# Design review of a minibinder against a Planctomycetia response regulatory domain-containing protein

The target is a response regulatory domain-containing protein from Planctomycetia.

Target sequence: MIAYLSHDQVNRTLVRRMARRLGLDLVVLSLKEADQAVAADLLVLDLDSLPSDTRSKLFLRVGNGELRSGVAVHSYHLTSSEARTLQVAGVRVTRRLTAAVFVVRKLAVA

Starting binder sequence: MLTEAERQDQARKAKGKLMQLEEYFKHVADVIYEQIKAGENVEGSSVAGRLTPEVRANLKTYYDTLARLRELERMA

Here is the predicted structure of the unmutated complex.
Amino acid sequence: MIAYLSHDQVNRTLVRRMARRLGLDLVVLSLKEADQAVAADLLVLDLDSLPSDTRSKLFLRVGNGELRSGVAVHSYHLTSSEARTLQVAGVRVTRRLTAAVFVVRKLAVA
Amino acid sequence: MLTEAERQDQARKAKGKLMQLEEYFKHVADVIYEQIKAGENVEGSSVAGRLTPEVRANLKTYYDTLARLRELERMA
């Protein structure tokens, strides 16, 4: 299962539309459905939509090398420092939602 | 009163919101997207009367965010 997790309705609407247009088997989850994201083989996380305490915990786990494989993040407004932290940890980072959907498509073909 | 660090942070987030809404309009209201790319004022266009409530609300947010970004840039 490939999933996109976001609290942001605008982003969920966009991802659903893009996935449908591209024929991608991509499950769009709200934060209420976050428990289903645990089972995802690839999880794309909308970093901008996270509560601040959840975001902080995520960065602590990344810095400790504790983030599971198969996680990519998307953020429109990520700082250069945050992006570097994620990239050093091997986490794929995208700045446009279209690019995030193309990460899913590329990995689905492989 | 904003510090320079706070101003830069708020401007970065405002730019991010504009990018999000540009992607939104490209996929949901392409005529709006094309007008924004061309530098046109959508509020005065013939399209404005045909917008759904959702698109209209997001367009208001777009222009409010743009105005805020311009204000933050003037503070620099």

All structures and binding effects described here are computed predictions, not laboratory measurements.

## M to D at position 19, E to A at 23, E to L at 54

With these mutations installed, the candidate is predicted to be a far inferior binder, with no reliable placement on the target. In the starting design, binder M19 rests against target Y76 and R96, while binder E23 hydrogen-bonds to target Y76, T98 and the backbone of L97 and T98. Alanine cannot make those bonds, and aspartate puts a charge in place of methionine's nonpolar surface. Either is a likelier cause than changing binder E54, which has no lasting target contact.

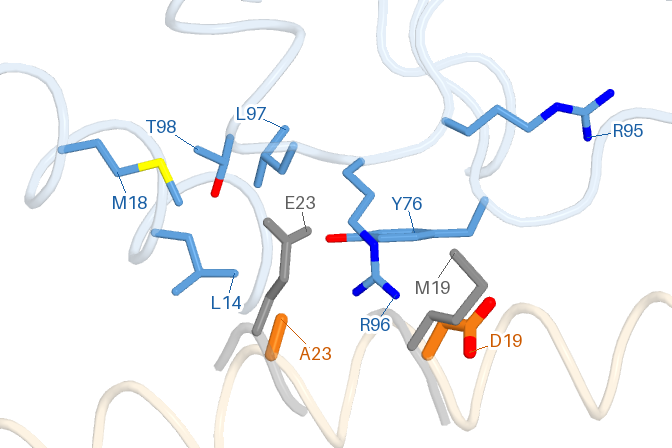
The mutations at 19 and 23 are overlaid on the earlier pose, with old side chains gray, new ones orange and target residues, including Y76, R96 and T98, blue. Throughout, dashed lines are the polar contacts of just the one model drawn; the text counts only contacts that most of the models share.

## H to W at position 27

Given this mutation, predicted binding drops sharply. Binder H27, on the first helix, touches target L14 and M18 and hydrogen-bonds to target R21. The larger ring may be hard to accommodate in this design, but no dependable complex emerges to show why.

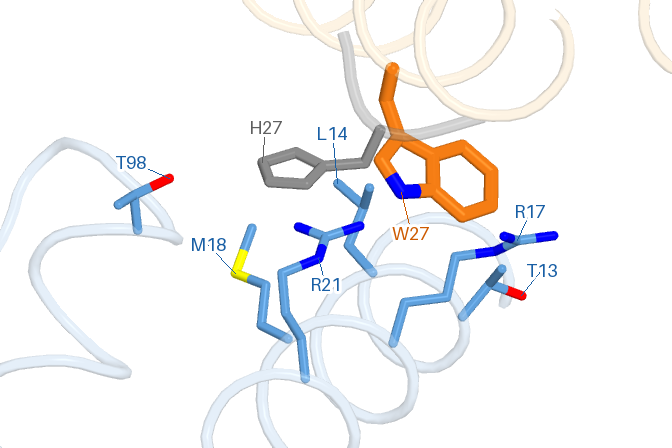
H to W at position 27 is overlaid on the earlier pose near target L14, M18 and R21.

## R to Y at position 12, K to V at 13, Q to L at 20

As a result of these mutations, much of the predicted affinity is lost, and the binder's placement becomes uncertain. Binder R12 and K13 originally meet target H77, and binder Q20 hydrogen-bonds to target D8 and N11. Leucine has no polar group to offer that pair, although any of the three changes could contribute.

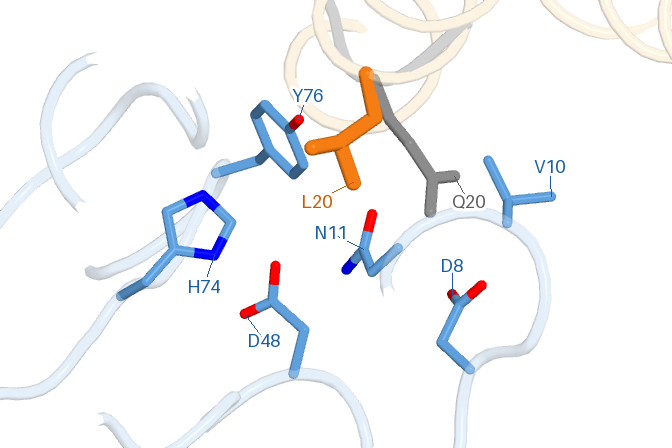
Q to L at position 20 is overlaid on the earlier pose near target D8, V10, N11 and Y76.

## G to S at position 44

This variant is predicted to bind about as well as the running best, still the starting design, and is not kept. Neither glycine nor serine maintains a target contact from this binder loop.

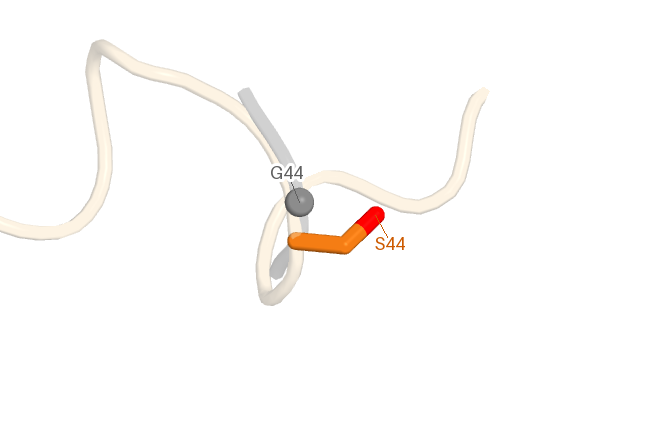
G to S at position 44 is shown with no target residue nearby.

## G to A at position 39

After this mutation, the modelled interface is less stable. Neither residue engages the target from this loop, yet binder V28 loses its contact with target R17. Glycine allows backbone angles that alanine resists, so a change in loop shape may be reaching the interface.

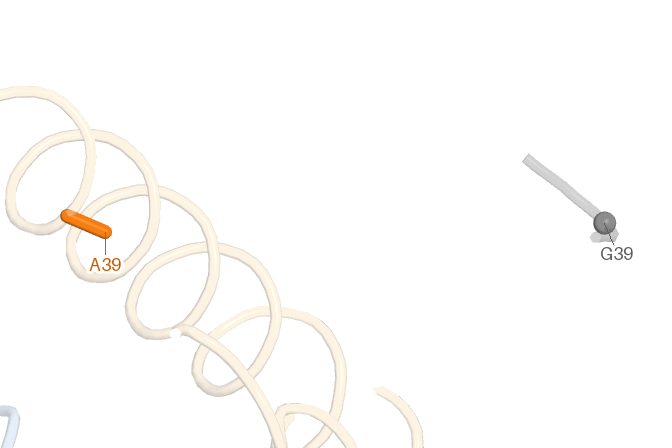
G to A at position 39 is shown with the old binder overlaid on the new pose.

## Y to V at position 24

Computationally, this candidate binds very unfavorably compared with the running best, and it finds no convincing position on the target. Binder Y24 lies against target V10 and L14. Valine is probably too short to cover that nonpolar patch, and its branching is poorly suited to a helix.

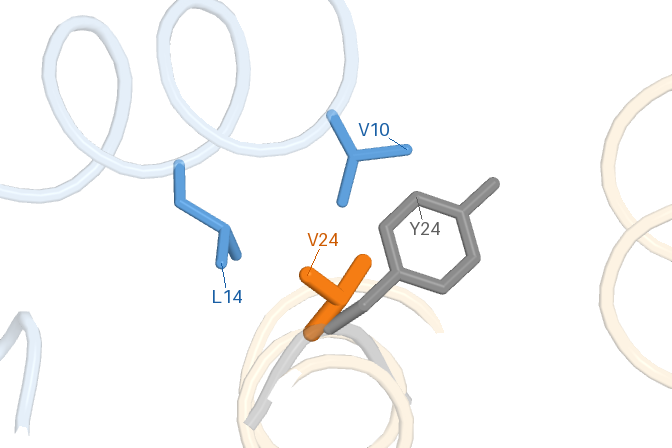
Y to V at position 24 is overlaid on the earlier pose beside target V10 and L14.

## Q to A at position 20

With alanine installed, the binder is expected to prove far inferior, and it cannot be placed reliably. Binder Q20 hydrogen-bonds to target D8 and N11 while fitting against V10 and Y76. This mutation isolates position 20 and suggests that glutamine's reach and amide help anchor the helix.

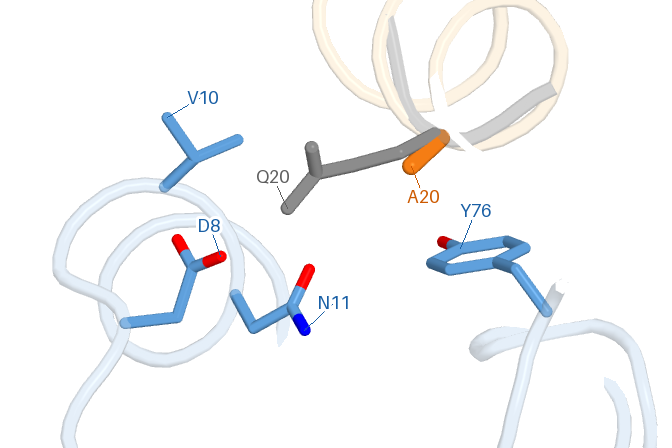
Q to A at position 20 is overlaid on the earlier pose among target D8, V10, N11 and Y76.

## K to N at position 13

Given this mutation, computed binding falls steeply. Binder K13 leans against target H77, whereas N13 hydrogen-bonds to it. Lysine's long chain or greater helix propensity may be worth more than the new bond, but the contacts do not explain so large a loss.

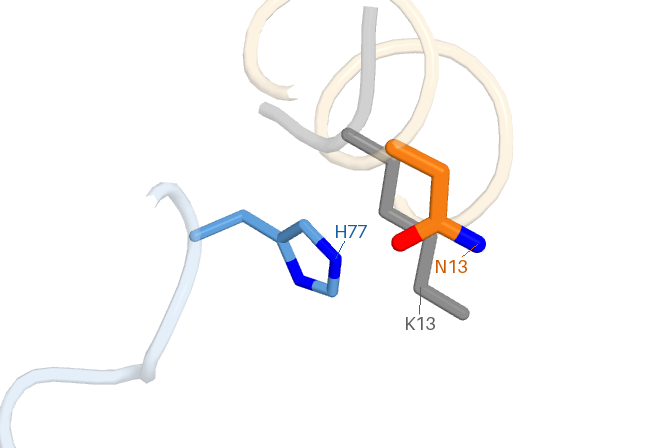
K to N at position 13 is shown beside target H77.

## K to E at position 26, I to T at 32

As a result of this pair, predicted affinity is gained, and the candidate replaces the starting design as the running best. Neither position 26, on the first helix, nor position 32, in the following loop, holds a target contact before or after.

Their neighbors shift, however. Binder M19 gains contact with target R95, binder V28 moves its packing from target R17 to T13, and target L14 meets binder E23 in place of Y24 and H27. The helix may be seated differently, though neither mutation can be credited alone.

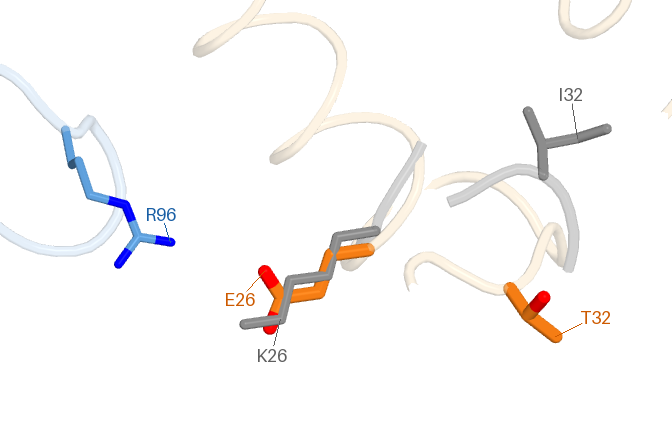
K to E at position 26 and I to T at 32 are shown with target R96.

## E to L at position 23, H to W at 27

This variant is predicted to bind far less avidly than the running best. Binder L23 touches only target L14, giving up glutamate's salt bridge with target R96 and its hydrogen bonds to Y76, L97 and T98. Binder W27 reaches target L14, M18 and R21, a wider surface than histidine covers. The loss of the polar network at 23 looks the likelier cause.

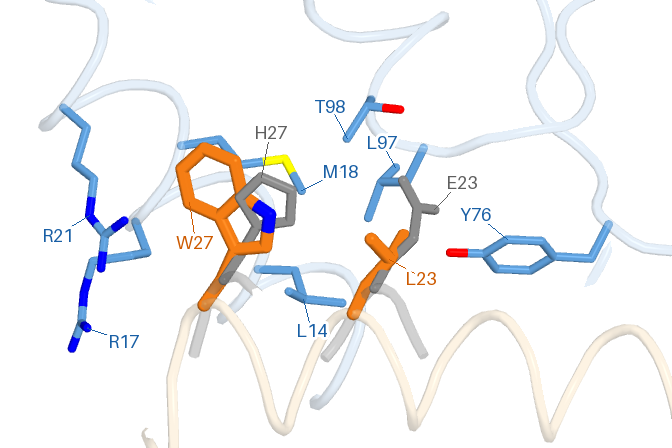
E to L at position 23 and H to W at 27 are shown near target L14, M18, Y76 and T98.

## H to W at position 27, alongside E26 and T32

After this mutation, the interface is predicted to be more stable, and the candidate becomes the running best. Where histidine's ring meets only target M18, tryptophan spreads across target L14, M18, R21, L22, T98 and F102, and the backbone hydrogen bond to R21 remains. A broad indole plausibly suits this largely nonpolar hollow.

The same mutation fares badly in the starting design, so its benefit appears to depend on binder E26, T32 or both. This candidate also differs from the previous one only at position 23, which ties that loss to replacing E23 with leucine.

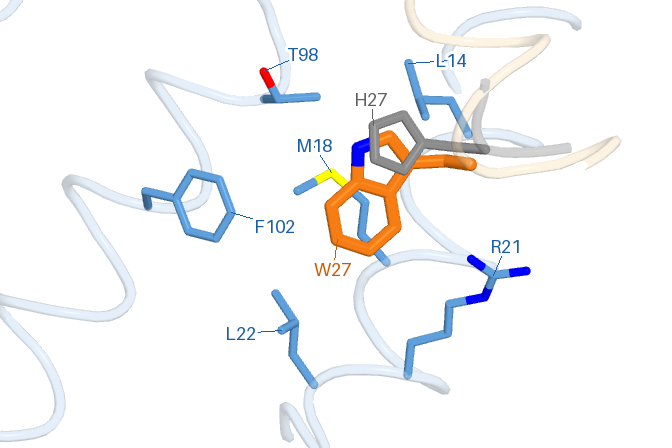
H to W at position 27 is shown among target L14, M18, R21, L22, T98 and F102.

## E to R at position 26, V to I at 28

Computationally, this candidate binds comparably to the running best, and it is not carried forward. Binder position 26 only grazes target R21 with either charge, which argues against a simple charge explanation for the earlier gain. Binder I28 touches target R17 as well as T13, but binder W27 loses target F102 and binder D30 loses its salt bridge with target R21. The gains and losses may cancel.

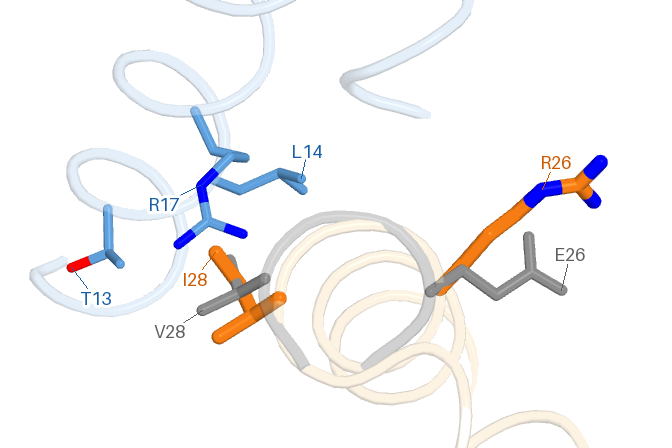
E to R at position 26 and V to I at 28 are shown with target T13, L14 and R17.

## W to Y at position 27

With tyrosine installed, the candidate is predicted to be an inferior binder, so W27 stays. Binder Y27 retains target L14, M18, R21 and T98 but no longer reaches L22 or F102. Nearby, binder L21 loses target V10 and binder Y24 loses target T13. The smaller ring seems to fill the hollow less completely.

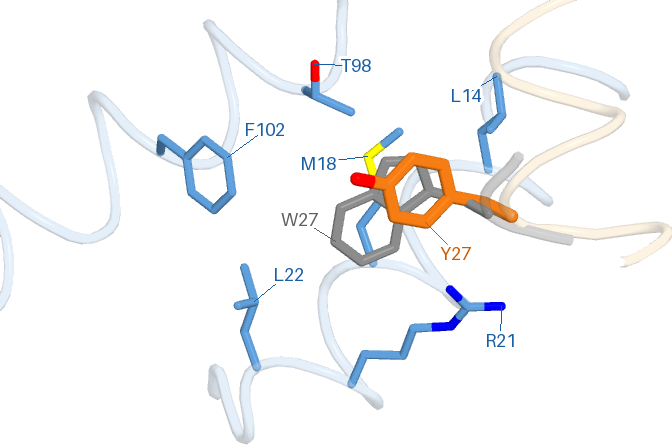
W to Y at position 27 is shown with target L14, M18, L22 and F102.

## R to L at position 12, Q to Y at 20, Y to F at 24

Given these mutations, predicted binding drops greatly, leaving no trustworthy bound arrangement. Leucine cannot reproduce binder R12's hydrogen bond to the backbone of target H77, and tyrosine may be too bulky for binder Q20's place beside target D8 and N11. The change at 24 removes only a hydroxyl, but its share cannot be separated.

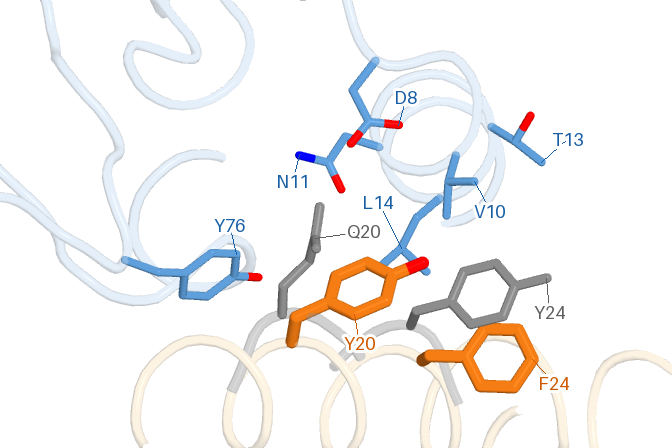
Q to Y at position 20 and Y to F at 24 are shown near target D8, V10, N11 and T13.

## G to S at position 44, V to Q at 55, T to I at 61

These mutations bring a gain in predicted affinity, and all three pass into the running best. Position 44 lies in a binder loop and the others on the third helix, and none has a persistent target contact before or after. The contacts therefore do not explain the gain, though an effect on the binder's own fold is possible. S44 alone is neutral in the starting design, which hints at a role for the other two or for the combination.

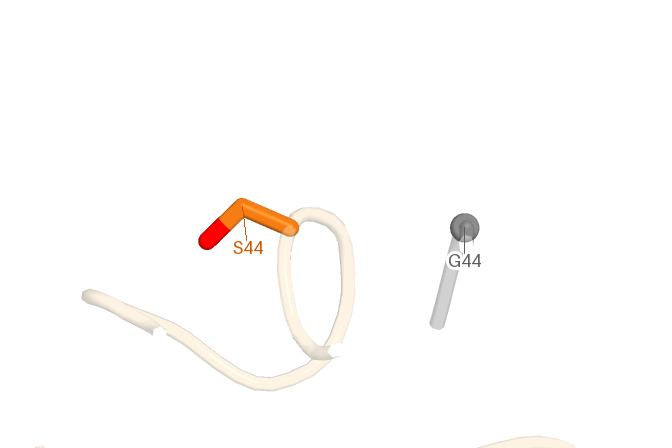
G to S at position 44 is shown with the old binder overlaid on the new pose.

## E to D at position 23, Y to F at 24, E to I at 26

This variant is expected to bind less avidly than the running best. Binder D23 keeps the hydrogen bond to target Y76 and the salt bridge with R96, but loses the bonds to target T98 and the backbone of L97 and T98. Binder F24 still meets target V10 and T13, and position 26 still only brushes target R21. Aspartate's shorter reach is the most visible explanation, although it is not tested alone.

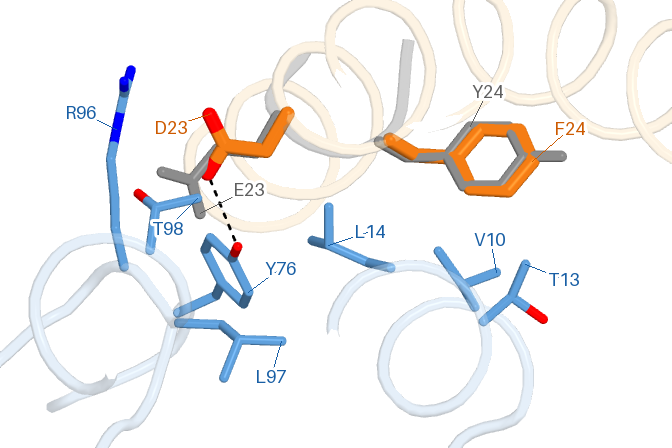
E to D at position 23 and Y to F at 24 are shown near target V10, Y76, R96 and T98.

## K to Q at position 17, Q to K at 20, W to F at 27

After these mutations, the modelled interface is far less stable. Binder K20 forms a salt bridge with target D8 but lacks glutamine's hydrogen bond to target N11. Binder F27 loses the ring contacts with target R21, L22 and F102, while binder position 17 remains marginal to target H77. The new charge pair apparently cannot make up for a poorer fit at 20, 27 or both.

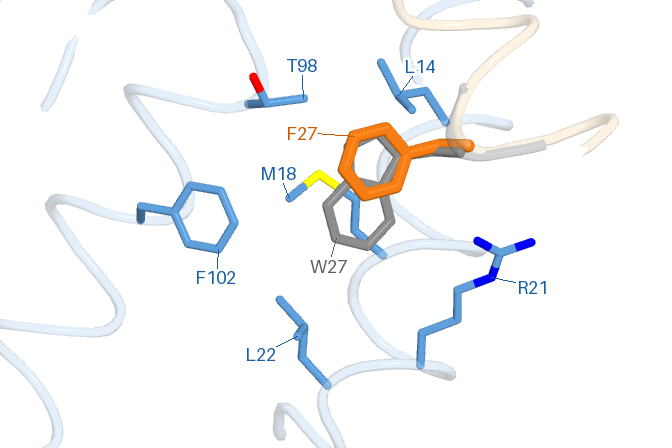
W to F at position 27 is shown with target L14, M18, R21, L22 and F102.

## Y to F at position 24, E to P at 26

Computationally, the binder carrying this pair binds much less favorably than the running best, and its placement is unresolved. Binder E26 hardly engages the target, but proline there removes a backbone hydrogen-bond donor and could distort the helix right beside W27. That seems a likelier cause than F24, which keeps tyrosine's contacts in an earlier candidate.

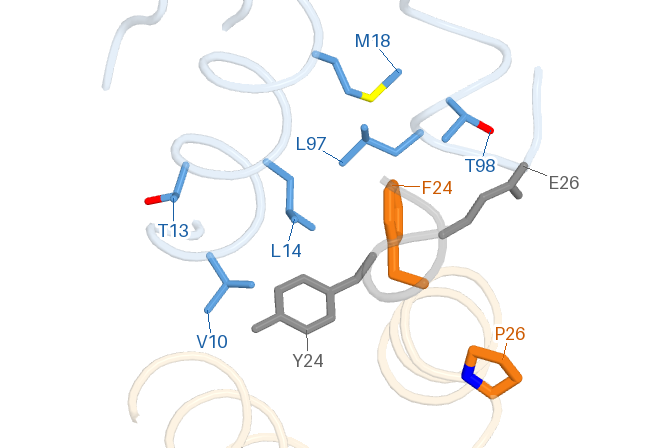
Y to F at position 24 and E to P at 26 are shown near target V10, T13 and L14.

## G to F at position 16, E to A at 23, W to Y at 27

With these mutations installed, the binder is predicted to be far inferior, with no credible docked position, and the running best stands. Binder G16 sits just within reach of target Y76 and H77, where a phenyl ring could crowd the interface. Alanine removes binder E23's polar network, and Y27 is already unfavorable by itself, so all three may contribute.

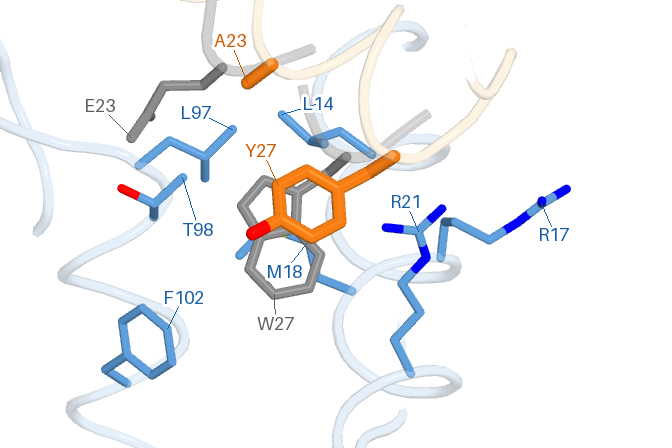
E to A at position 23 and W to Y at 27 are overlaid on the earlier pose near target M18, L97, T98 and F102.

## The final design

The best design overall carries K to E at position 26, H to W at 27, I to T at 32, G to S at 44, V to Q at 55 and T to I at 61. It is predicted to bind far better than the starting design, with a confidently modelled interface.

Final binder sequence: MLTEAERQDQARKAKGKLMQLEEYFEWVADVTYEQIKAGENVESSSVAGRLTPEQRANLKIYYDTLARLRELERMA

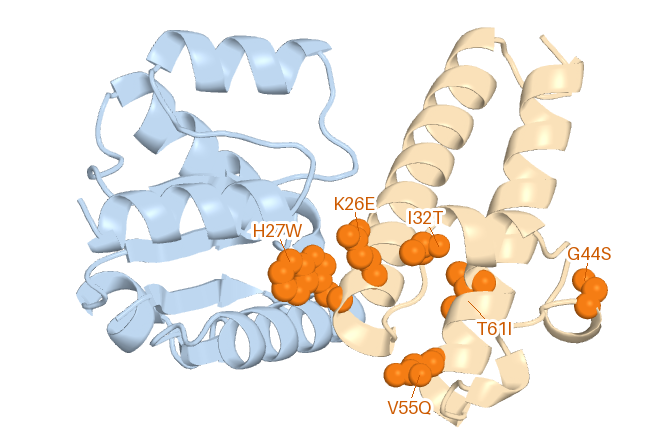
The final complex shows the target in pale blue, the binder in pale orange and the side chains that differ from the start as orange spheres.

## What this target wants from a binder

The predictions favor an interface carried by the binder's first helix, centered on positions 20, 23 and 27. Glutamine at 20 links target D8 and N11. Glutamate at 23 pairs with target R96 and is long enough to hydrogen-bond to Y76, T98 and the backbone of L97 and T98. Tryptophan at 27 covers the hollow around target L14, M18, L22 and F102, although its advantage appears only after the mutations at 26 and 32.

Around that center, the favored design keeps binder R12 and K13 against target H77, binder M19 against target Y76 and R96, and an aromatic ring at 24 over target V10 and T13. Binder V28 meets target T13, and binder D30 pairs with target R21. Mutations outside the interface can also improve predicted binding, so an unfavorable substitution may deserve another look once the scaffold changes.

The predictions disfavor alanine at 20, leucine at 23, valine at 24, asparagine at 13, alanine at loop position 39, and shrinking W27 to tyrosine. On the weaker evidence of combined mutations, they also argue against the other replacements tried for Q20 and E23, a negative charge at 19, bulk at 16 and proline within the binding helix.